# Mutating a nanobody against a HIT domain protein

The starting design was a 112-residue nanobody set against a largely helical surface of a HIT domain-containing protein from Pseudomonadota. All structures and binding outcomes here are predictions, with no experimental measurements behind them.

Target sequence: MFKLNNRIEQDSFLVKEYNNFQIRIMDVSEVFWVILIPTKINLVELSDLDINERNYLLNFIIELGDFLKSKGRYDKTNIGMLGNVVSQLHLHLVLRKKSDPAWPSPVWGYNFKIKIDENSKTNRSNLILQFSKKYLKFYKNKIT

Starting nanobody: EVQLVESGGGLVQAGGSLRLSCVASGIDKRLGFMAWYRQPPGNERDWVATIALGGPGYADSVKGRFTVSRDNAKNTLYLQMNSLEPEDTATYYCWDGIREIWGQGTLVTVSS

Modelled complex:
């Protein structure tokens, strides 16, 4: 049975769970920080997913990043995986501004000071849902 | 700012073919997640076809007859419509799913 890592659960909020993955936002005000967690058990590396699962997640995160960037004044998307602290496979999507406190460094390891408030949590969640509803309709017609 | 302009509509006999074009202006990046919709007279807008990173997808009613494609060098989305039927009569709209922008539409009339 899939179990979300406790640190991920403590540090983030669920936006939506779909058949094969969760979408969450990090509890951080200073950056729009999304994580995707495939919900198949025993995943540590991307190579633990088959080619169709990997391609699906990568296509989704790329196009979600483009969508979110179009909805705000962001300078870059950052997409990555580390797993040195939390080994459970999770993909990061971070919308970056040159004004954010970690710029130009990656957000990993940066000590963010401000937790997300309810208005931002709702707005970020709604943007993610706006995209994912349209995208999953497309993929249901393509991938099944 | 991005604007979408459809062209290529017109009157065609049943069994015929048309190719629709949607030219995007103001693009600073690739076209991305794009789609065709159609609105038959007196009805709601219906999804027809999509092209995204995962490839093309089609509504059941057009599968095998319509092909979506794009030319990134020309910032143009295409819809090749073959074996047209009177039920395909509609205004066809181009949609950018990343920026959530619609074109103004091009009318296709299929006569029997």
């Amino acid at each position: 049975m899939f179990k979300l890592n406790n640190r991920i659960e403590q540090d983030s909020f669920l936006v939506k769970e779909y058949n094969n993955f969760q979408i969450r936002i990090m509890d951080v005000s200073e950056v729009f920080w999304v994580i995707l967690i495939p919900t198949k058990i025993n995943l540590v590396e991307l190579s633990d997913l088959d080619i169709n699962e990997r391609n699906y997640l990568l296509n989704f995160i790329i196009e979600l990043g483009d969508f979110l960037k179009s909805k705000g004044r962001y300078d870059k998307t950052n997409i990555g995986m580390l797993g040195n602290v939390v080994s459970q496979l999770h993909l990061h999507l971070v919308l970056r501004k040159k004004s954010d406190p970690a710029w130009p460094s990656p957000v990993w390891g940066y000590n963010f000071k401000i937790k997300i408030d309810e208005n931002s949590k709702t707005n970020r969640s709604n943007l993610i849902l706006q995209f994912s509803k349209k995208y999953l309709k497309f993929y249901k017609n393509k991938i099944t | 700012e991005v604007q979408l302009v459809e062209s290529g509509g017109g009157l065609v006999q049943a069994g015929g073919s048309l190719r629709l074009s949607c030219v995007a202006s103001g693009i600073d990046k690739r076209l991305g997640f794009m789609a065709w919709y159609r609105q038959p007279p007196g009805n709601e807008r219906d999804w027809v076809a999509t092209i995204a990173l995962g490839g093309p997808g089609y509504a059941d009613s057009v599968k095998g007859r319509f092909t979506v494609s794009r030319d990134n060098a020309k910032n143009t989305l295409y819809l090749q419509m073959n074996s047209l039927e009177p039920e395909d009569t509609a205004t066809y709209y181009c949609w950018d799913g990343i920026r959530e922008i619609w074109g103004q539409g091009t009318l296709v009339t299929v006569s029997s």

Residues are numbered sequentially along each chain, not by an antibody scheme.

In the nanobody's first binding loop, CDR1, Arg30 formed a salt bridge with target Asp66, while Phe33 lay against target Phe131, Lys134 and Tyr135. From CDR2, Thr50 met target Phe138, and Leu53 covered target Asn59, Ile62 and Glu63. CDR3 placed Trp95 against target Lys134 and Ile98 against target Asp66 and Phe67, while its Glu100 paired with target Lys71 and Lys134.

1. Gly57→Ala changed a CDR2 residue that only grazed target Phe138. In simulations of the complex, the variant was predicted to bind more favorably than the starting design and became the running best. Ala57 itself made little contact, but binder Thr50 and Ala52 now met target Tyr139, with Ala52 adding a backbone hydrogen bond. Binder Phe33 lost a backbone hydrogen bond to target Glu63, and framework Trp47 left target Asn141. The methyl group may have settled the loop against Tyr139.

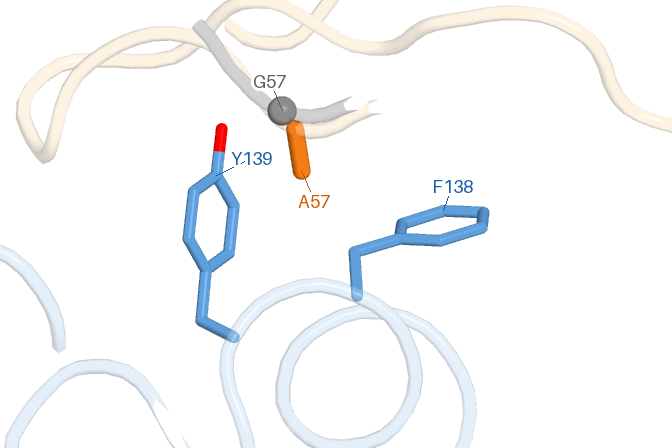
Gly57→Ala beside target Phe138 and Tyr139, with the old residue gray, the new one orange and the target's residues blue. Only one of the repeated predictions is pictured each time, with dashes for its possible hydrogen bonds; the description keeps to bonds found in a majority of the models.

2. Ile51→Leu reshaped a CDR2 side chain in faint contact with target Tyr139. According to the prediction, the variant bound about as well as the running best, so Ile51 stayed. Leucine remained just as peripheral, which probably explains the tie, although binder Glu100 gained some packing against target Lys71.

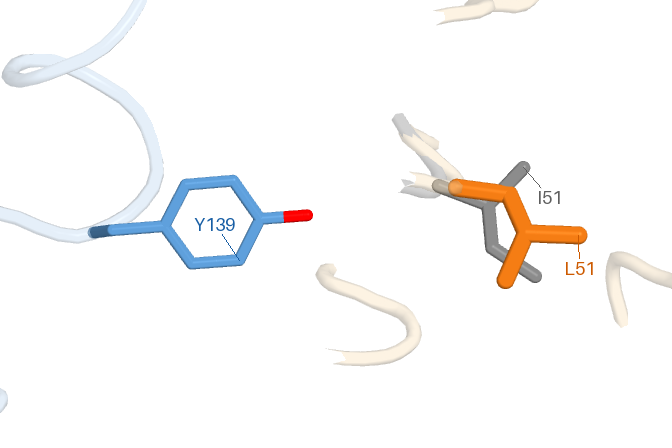
Ile51→Leu beside target Tyr139.

3. Gly97→Pro altered a CDR3 residue that brushed target Phe67. With proline in place, predicted binding was far weaker than for the running best. No reliable binding arrangement emerged, possibly because the proline ring did not fit the space or backbone shape available.

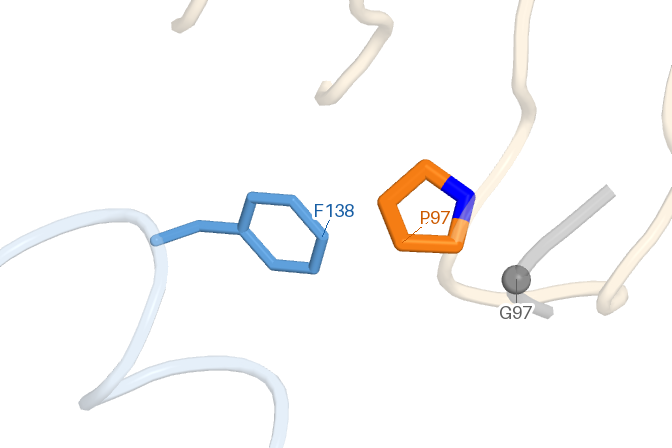
Gly97→Pro with target Phe138.

4. Ile51→Val and Ala52→Arg came together in CDR2, where Ile51 skimmed target Tyr139 and Ala52 held it through packing and a backbone hydrogen bond. The variant was computed to bind far less favorably than the running best. Val51 made no lasting contact, while Arg52 lay against target Tyr135 and Tyr139 and bonded to the Tyr135 backbone. The loop's hydrogen bonds to Tyr139 disappeared, a plausible cost, though neither mutation was isolated.

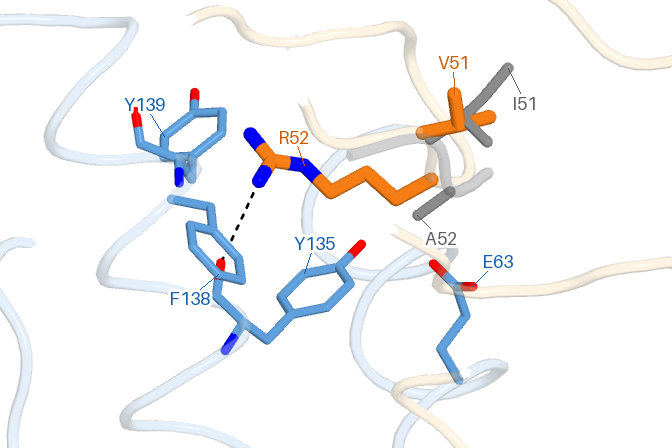
Ala52→Arg and Ile51→Val with target Glu63, Tyr135, Phe138 and Tyr139.

5. Gly55→Gln added a side chain where the CDR2 backbone hydrogen-bonded to target Tyr139. The variant was predicted to bind worse than the running best. That bond survived, so the contacts did not explain the decline.

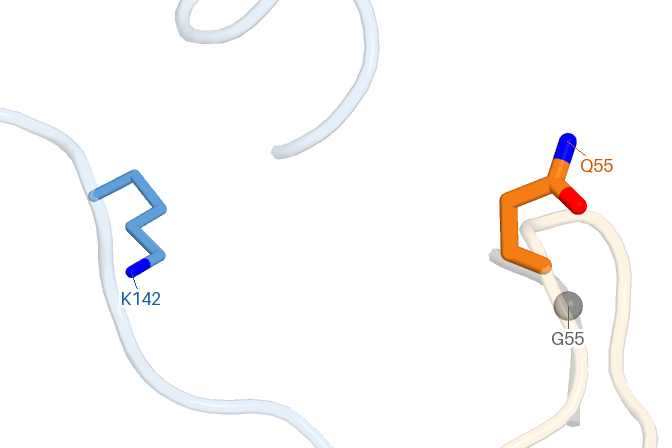
Gly55→Gln with target Lys142.

6. Leu53→Glu replaced the CDR2 side chain resting on target Asn59, Ile62 and Glu63. With glutamate there, computed binding was much weaker than for the running best. The nanobody could not be placed with confidence. A negative charge presumably suited neither the greasy Ile62 nor the acidic Glu63.

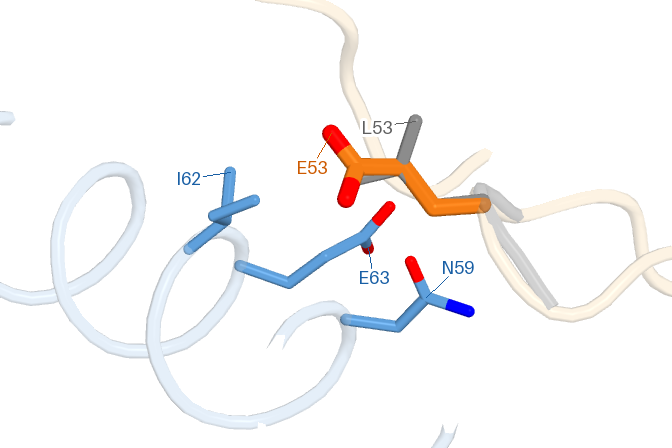
Leu53→Glu laid onto the earlier design's pose, with target Asn59, Ile62 and Glu63.

7. Phe33→Ile was paired with Ala52→Glu. Phe33 had nestled among target Phe131, Tyr135 and Phe138, and Ala52 against target Tyr139. In simulations, this variant was predicted to bind far less favorably than the running best. Its position on the target was uncertain, and either the lost ring or the added charge could have been responsible.

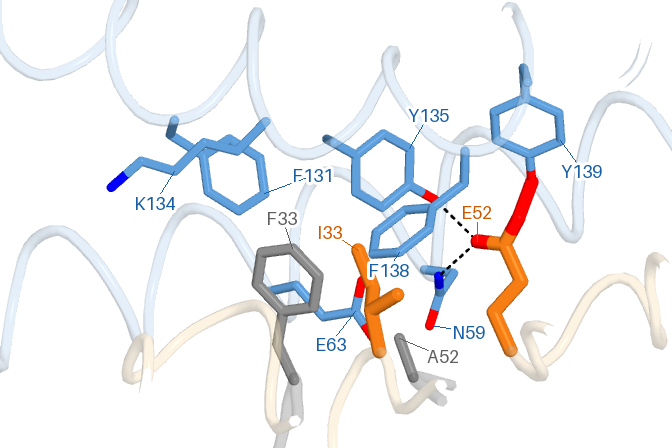
Phe33→Ile and Ala52→Glu with target residues including Phe131, Tyr135, Phe138 and Tyr139.

8. Phe33→Tyr and Ala52→Tyr changed the same two residues facing the target's aromatic patch. The prediction had this variant binding far worse than the running best, with no dependable arrangement of the complex. Both side chains grew, so crowding was plausible, but their effects could not be separated.

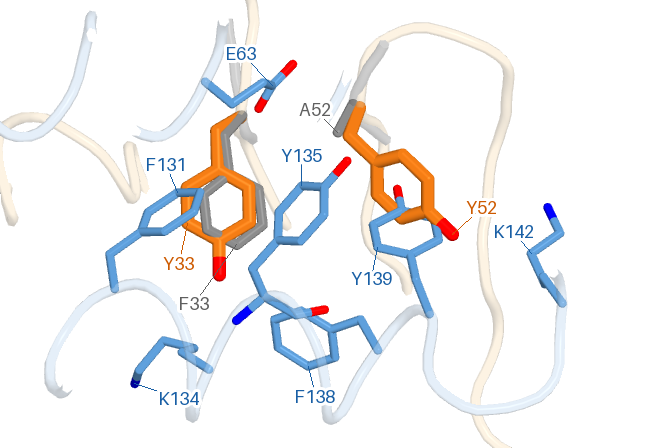
Phe33→Tyr and Ala52→Tyr laid onto the earlier design's pose, near target Phe131, Tyr135, Phe138 and Tyr139.

9. Ala52→Lys changed only the alanine that sat against target Tyr139. With lysine in place, modelled binding was weaker than for the running best. Lys52 reached target Tyr135, Phe138 and Tyr139, but Tyr139 lost its backbone hydrogen bonds with binder positions 52 and 55 and its contact with binder Thr50. A long side chain apparently touched more of the target while holding the loop away.

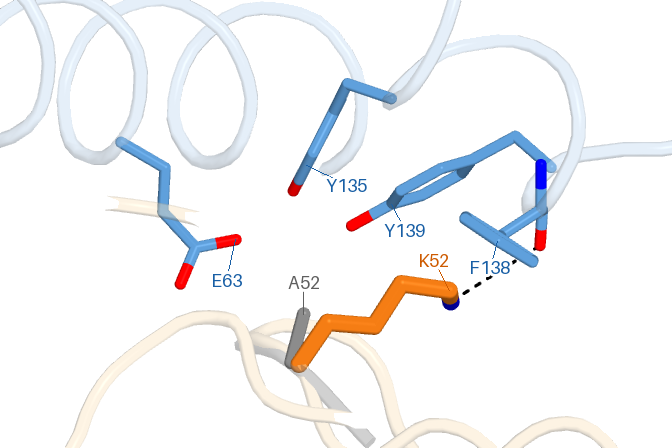
Ala52→Lys with target Glu63, Tyr135, Phe138 and Tyr139.

10. Gly32→Arg in CDR1 accompanied Arg99→Lys in CDR3. Gly32 had no consistent target contact, and Arg99 only grazed target Lys71. In the simulated complex, predicted binding was more favorable than for the running best, and both mutations were carried forward. Arg32 lay against target Asp66 and formed a salt bridge with it, while Lys99 stayed marginal. The new charge pair was the likeliest explanation, though neither mutation was tested alone.

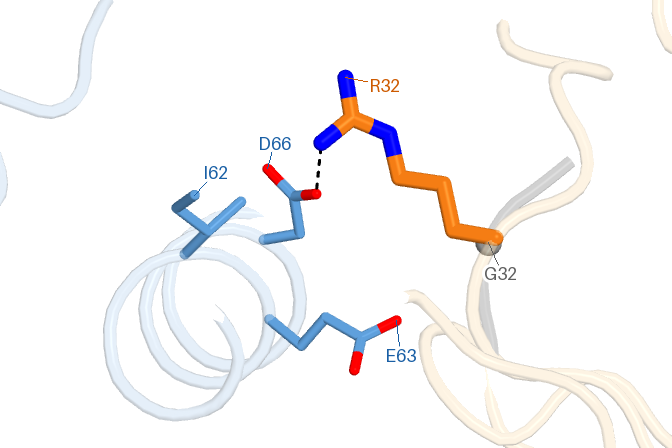
Gly32→Arg with target Ile62, Glu63 and Asp66.

11. Gly54→Val in CDR2 came with Trp95→Asp in CDR3. Gly54 had lightly touched target Asn59 and Tyr139, while Trp95 leaned on target Lys134 and Phe138. According to the prediction, the variant bound far worse than the running best. No trustworthy complex emerged, perhaps owing to a more crowded CDR2, the missing tryptophan or both.

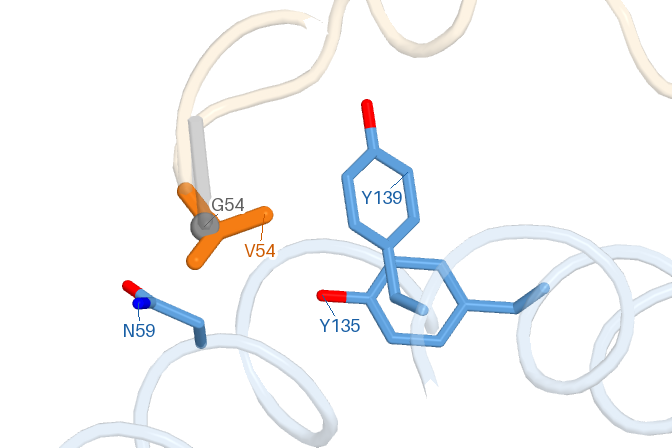
Gly54→Val with target Asn59, Tyr135 and Tyr139.

12. Phe33→Ile, now on its own, replaced the ring that met target Phe131, Tyr135 and Phe138. With isoleucine in place, predicted binding was far weaker than for the running best, and the nanobody's placement was unresolved. Being hydrophobic was seemingly not enough here, as a short, branched side chain offers less reach than a flat ring.

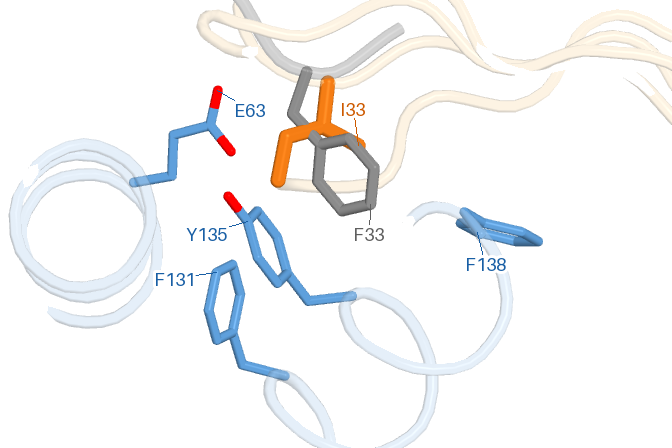
Phe33→Ile with target Glu63, Phe131, Tyr135 and Phe138.

13. Arg32→Phe exchanged the binder residue paired with target Asp66. From the simulations, the variant was expected to bind far less favorably than the running best, and it found no convincing position. Phenylalanine cannot form a salt bridge, and its rigid, nonpolar bulk probably fitted poorly beside the target's acids.

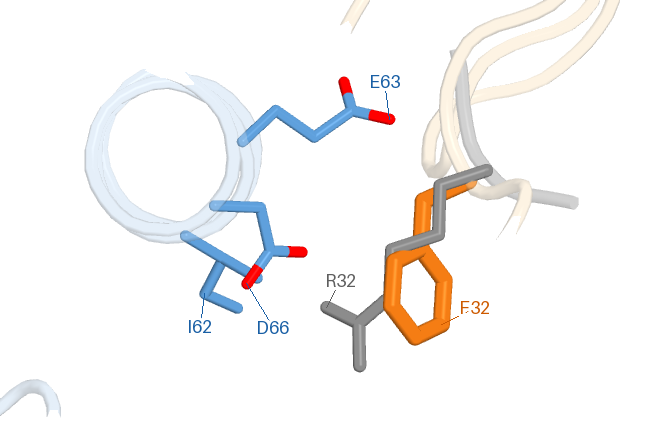
Arg32→Phe laid onto the earlier design's pose, with target Ile62, Glu63 and Asp66.

14. Trp95→Asp, this time alone, replaced the side chain lying against target Lys134 and Phe138. The variant was predicted to bind far worse than the running best. Asp95 formed a salt bridge with Lys134, but the tryptophan's packing was gone, as was the bridge from binder Glu100 to target Lys71. The new charge pair apparently could not repay those losses.

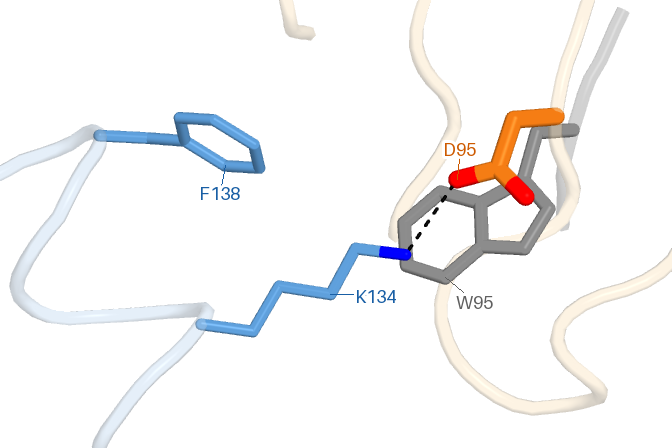
Trp95→Asp with target Lys134 and Phe138.

15. Ala57→Val enlarged a CDR2 residue that by now rested against target Tyr139. With valine in place, computed binding was stronger, and this variant became the running best. Val57 kept that contact, while target Lys134 gained packing from binder Phe33 and a hydrogen bond with the backbone of binder Gly97. The modest extra bulk may have seated the whole interface more snugly.

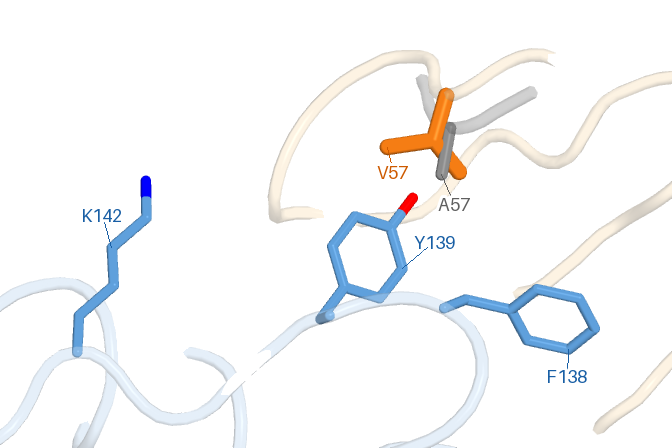
Ala57→Val with target Phe138, Tyr139 and Lys142.

16. Gly97→Ile put a branched side chain on the CDR3 residue whose backbone bonded to target Lys134. The variant's modelled binding was far less favorable than that of the running best. Ile97 met target Phe138 instead, and packing was lost between binder Thr50 and target Tyr139, binder Trp95 and target Lys134, and binder Glu100 and target Phe67. Together with the proline result, this suggested a need for glycine's small size or flexibility.

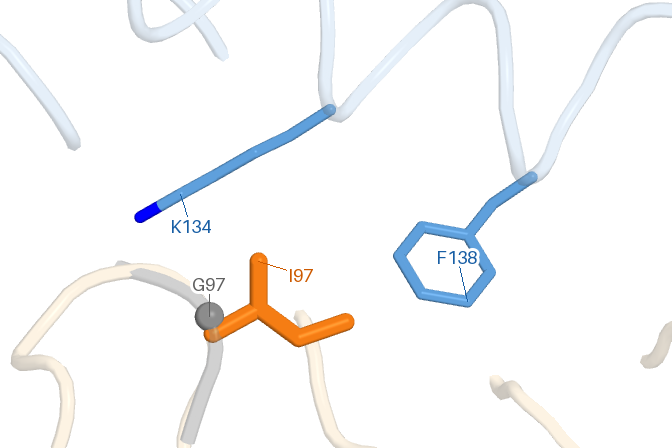
Gly97→Ile with target Lys134 and Phe138.

17. Leu53→Tyr placed a ring where leucine had covered target Asn59, Ile62 and Glu63. According to the prediction, the variant bound worse than the running best. Tyr53 kept the same partners and the backbone hydrogen bond to Glu63, so the contacts gave no clear reason.

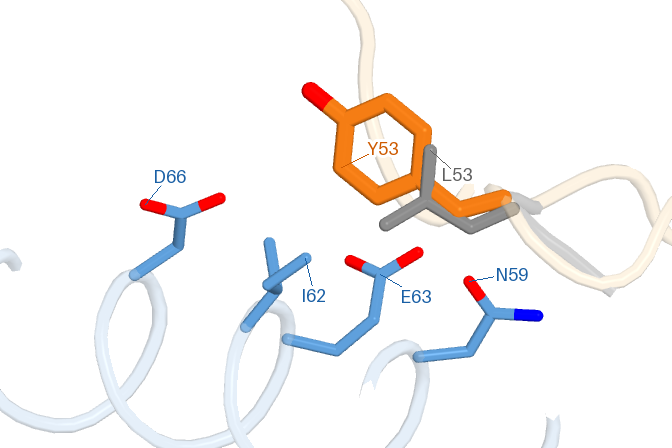
Leu53→Tyr with target Asn59, Ile62, Glu63 and Asp66.

The overall best was variant 15, which differed from the start by Gly32→Arg, Gly57→Val and Arg99→Lys. It was predicted to bind far better than the starting design, with a confidently modelled interface.

Final nanobody: EVQLVESGGGLVQAGGSLRLSCVASGIDKRLRFMAWYRQPPGNERDWVATIALGGPVYADSVKGRFTVSRDNAKNTLYLQMNSLEPEDTATYYCWDGIKEIWGQGTLVTVSS

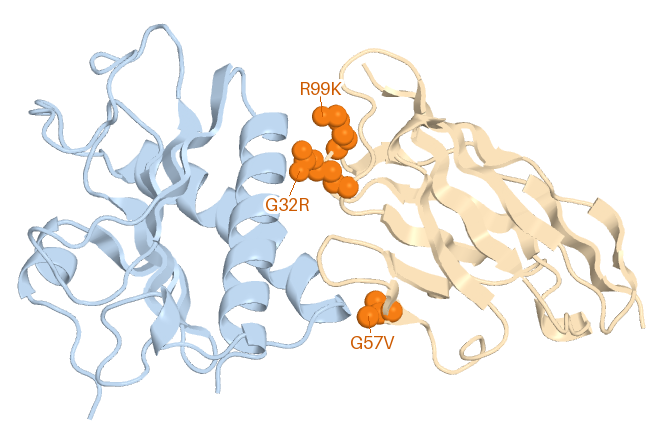
The final complex, with the target pale blue, the binder pale orange and the side chains that differ from the start as orange spheres.

Against this target, the predictions favored aromatic packing flanked by complementary charges. Binder Phe33 sat among target Phe131, Lys134, Tyr135 and Phe138, with binder Trp95 also against Lys134. Binder Leu53 suited the patch around target Ile62 better than glutamate or tyrosine did. Binder Arg32 supplied a positive charge for target Asp66, and binder Glu100, which was never varied, supplied a negative one for target Lys71 and Lys134.

Around target Tyr139, the predictions favored a close-fitting CDR2, with small Ala52 and Gly55 offering backbone hydrogen bonds and a modest hydrophobic side chain, valine, at position 57. They argued against long side chains at binder positions 52 and 55, phenylalanine at 32, removing the rings at 33 or 95, and adding bulk or rigidity at Gly97. New contacts were a poor trade when they displaced existing packing and backbone hydrogen bonds.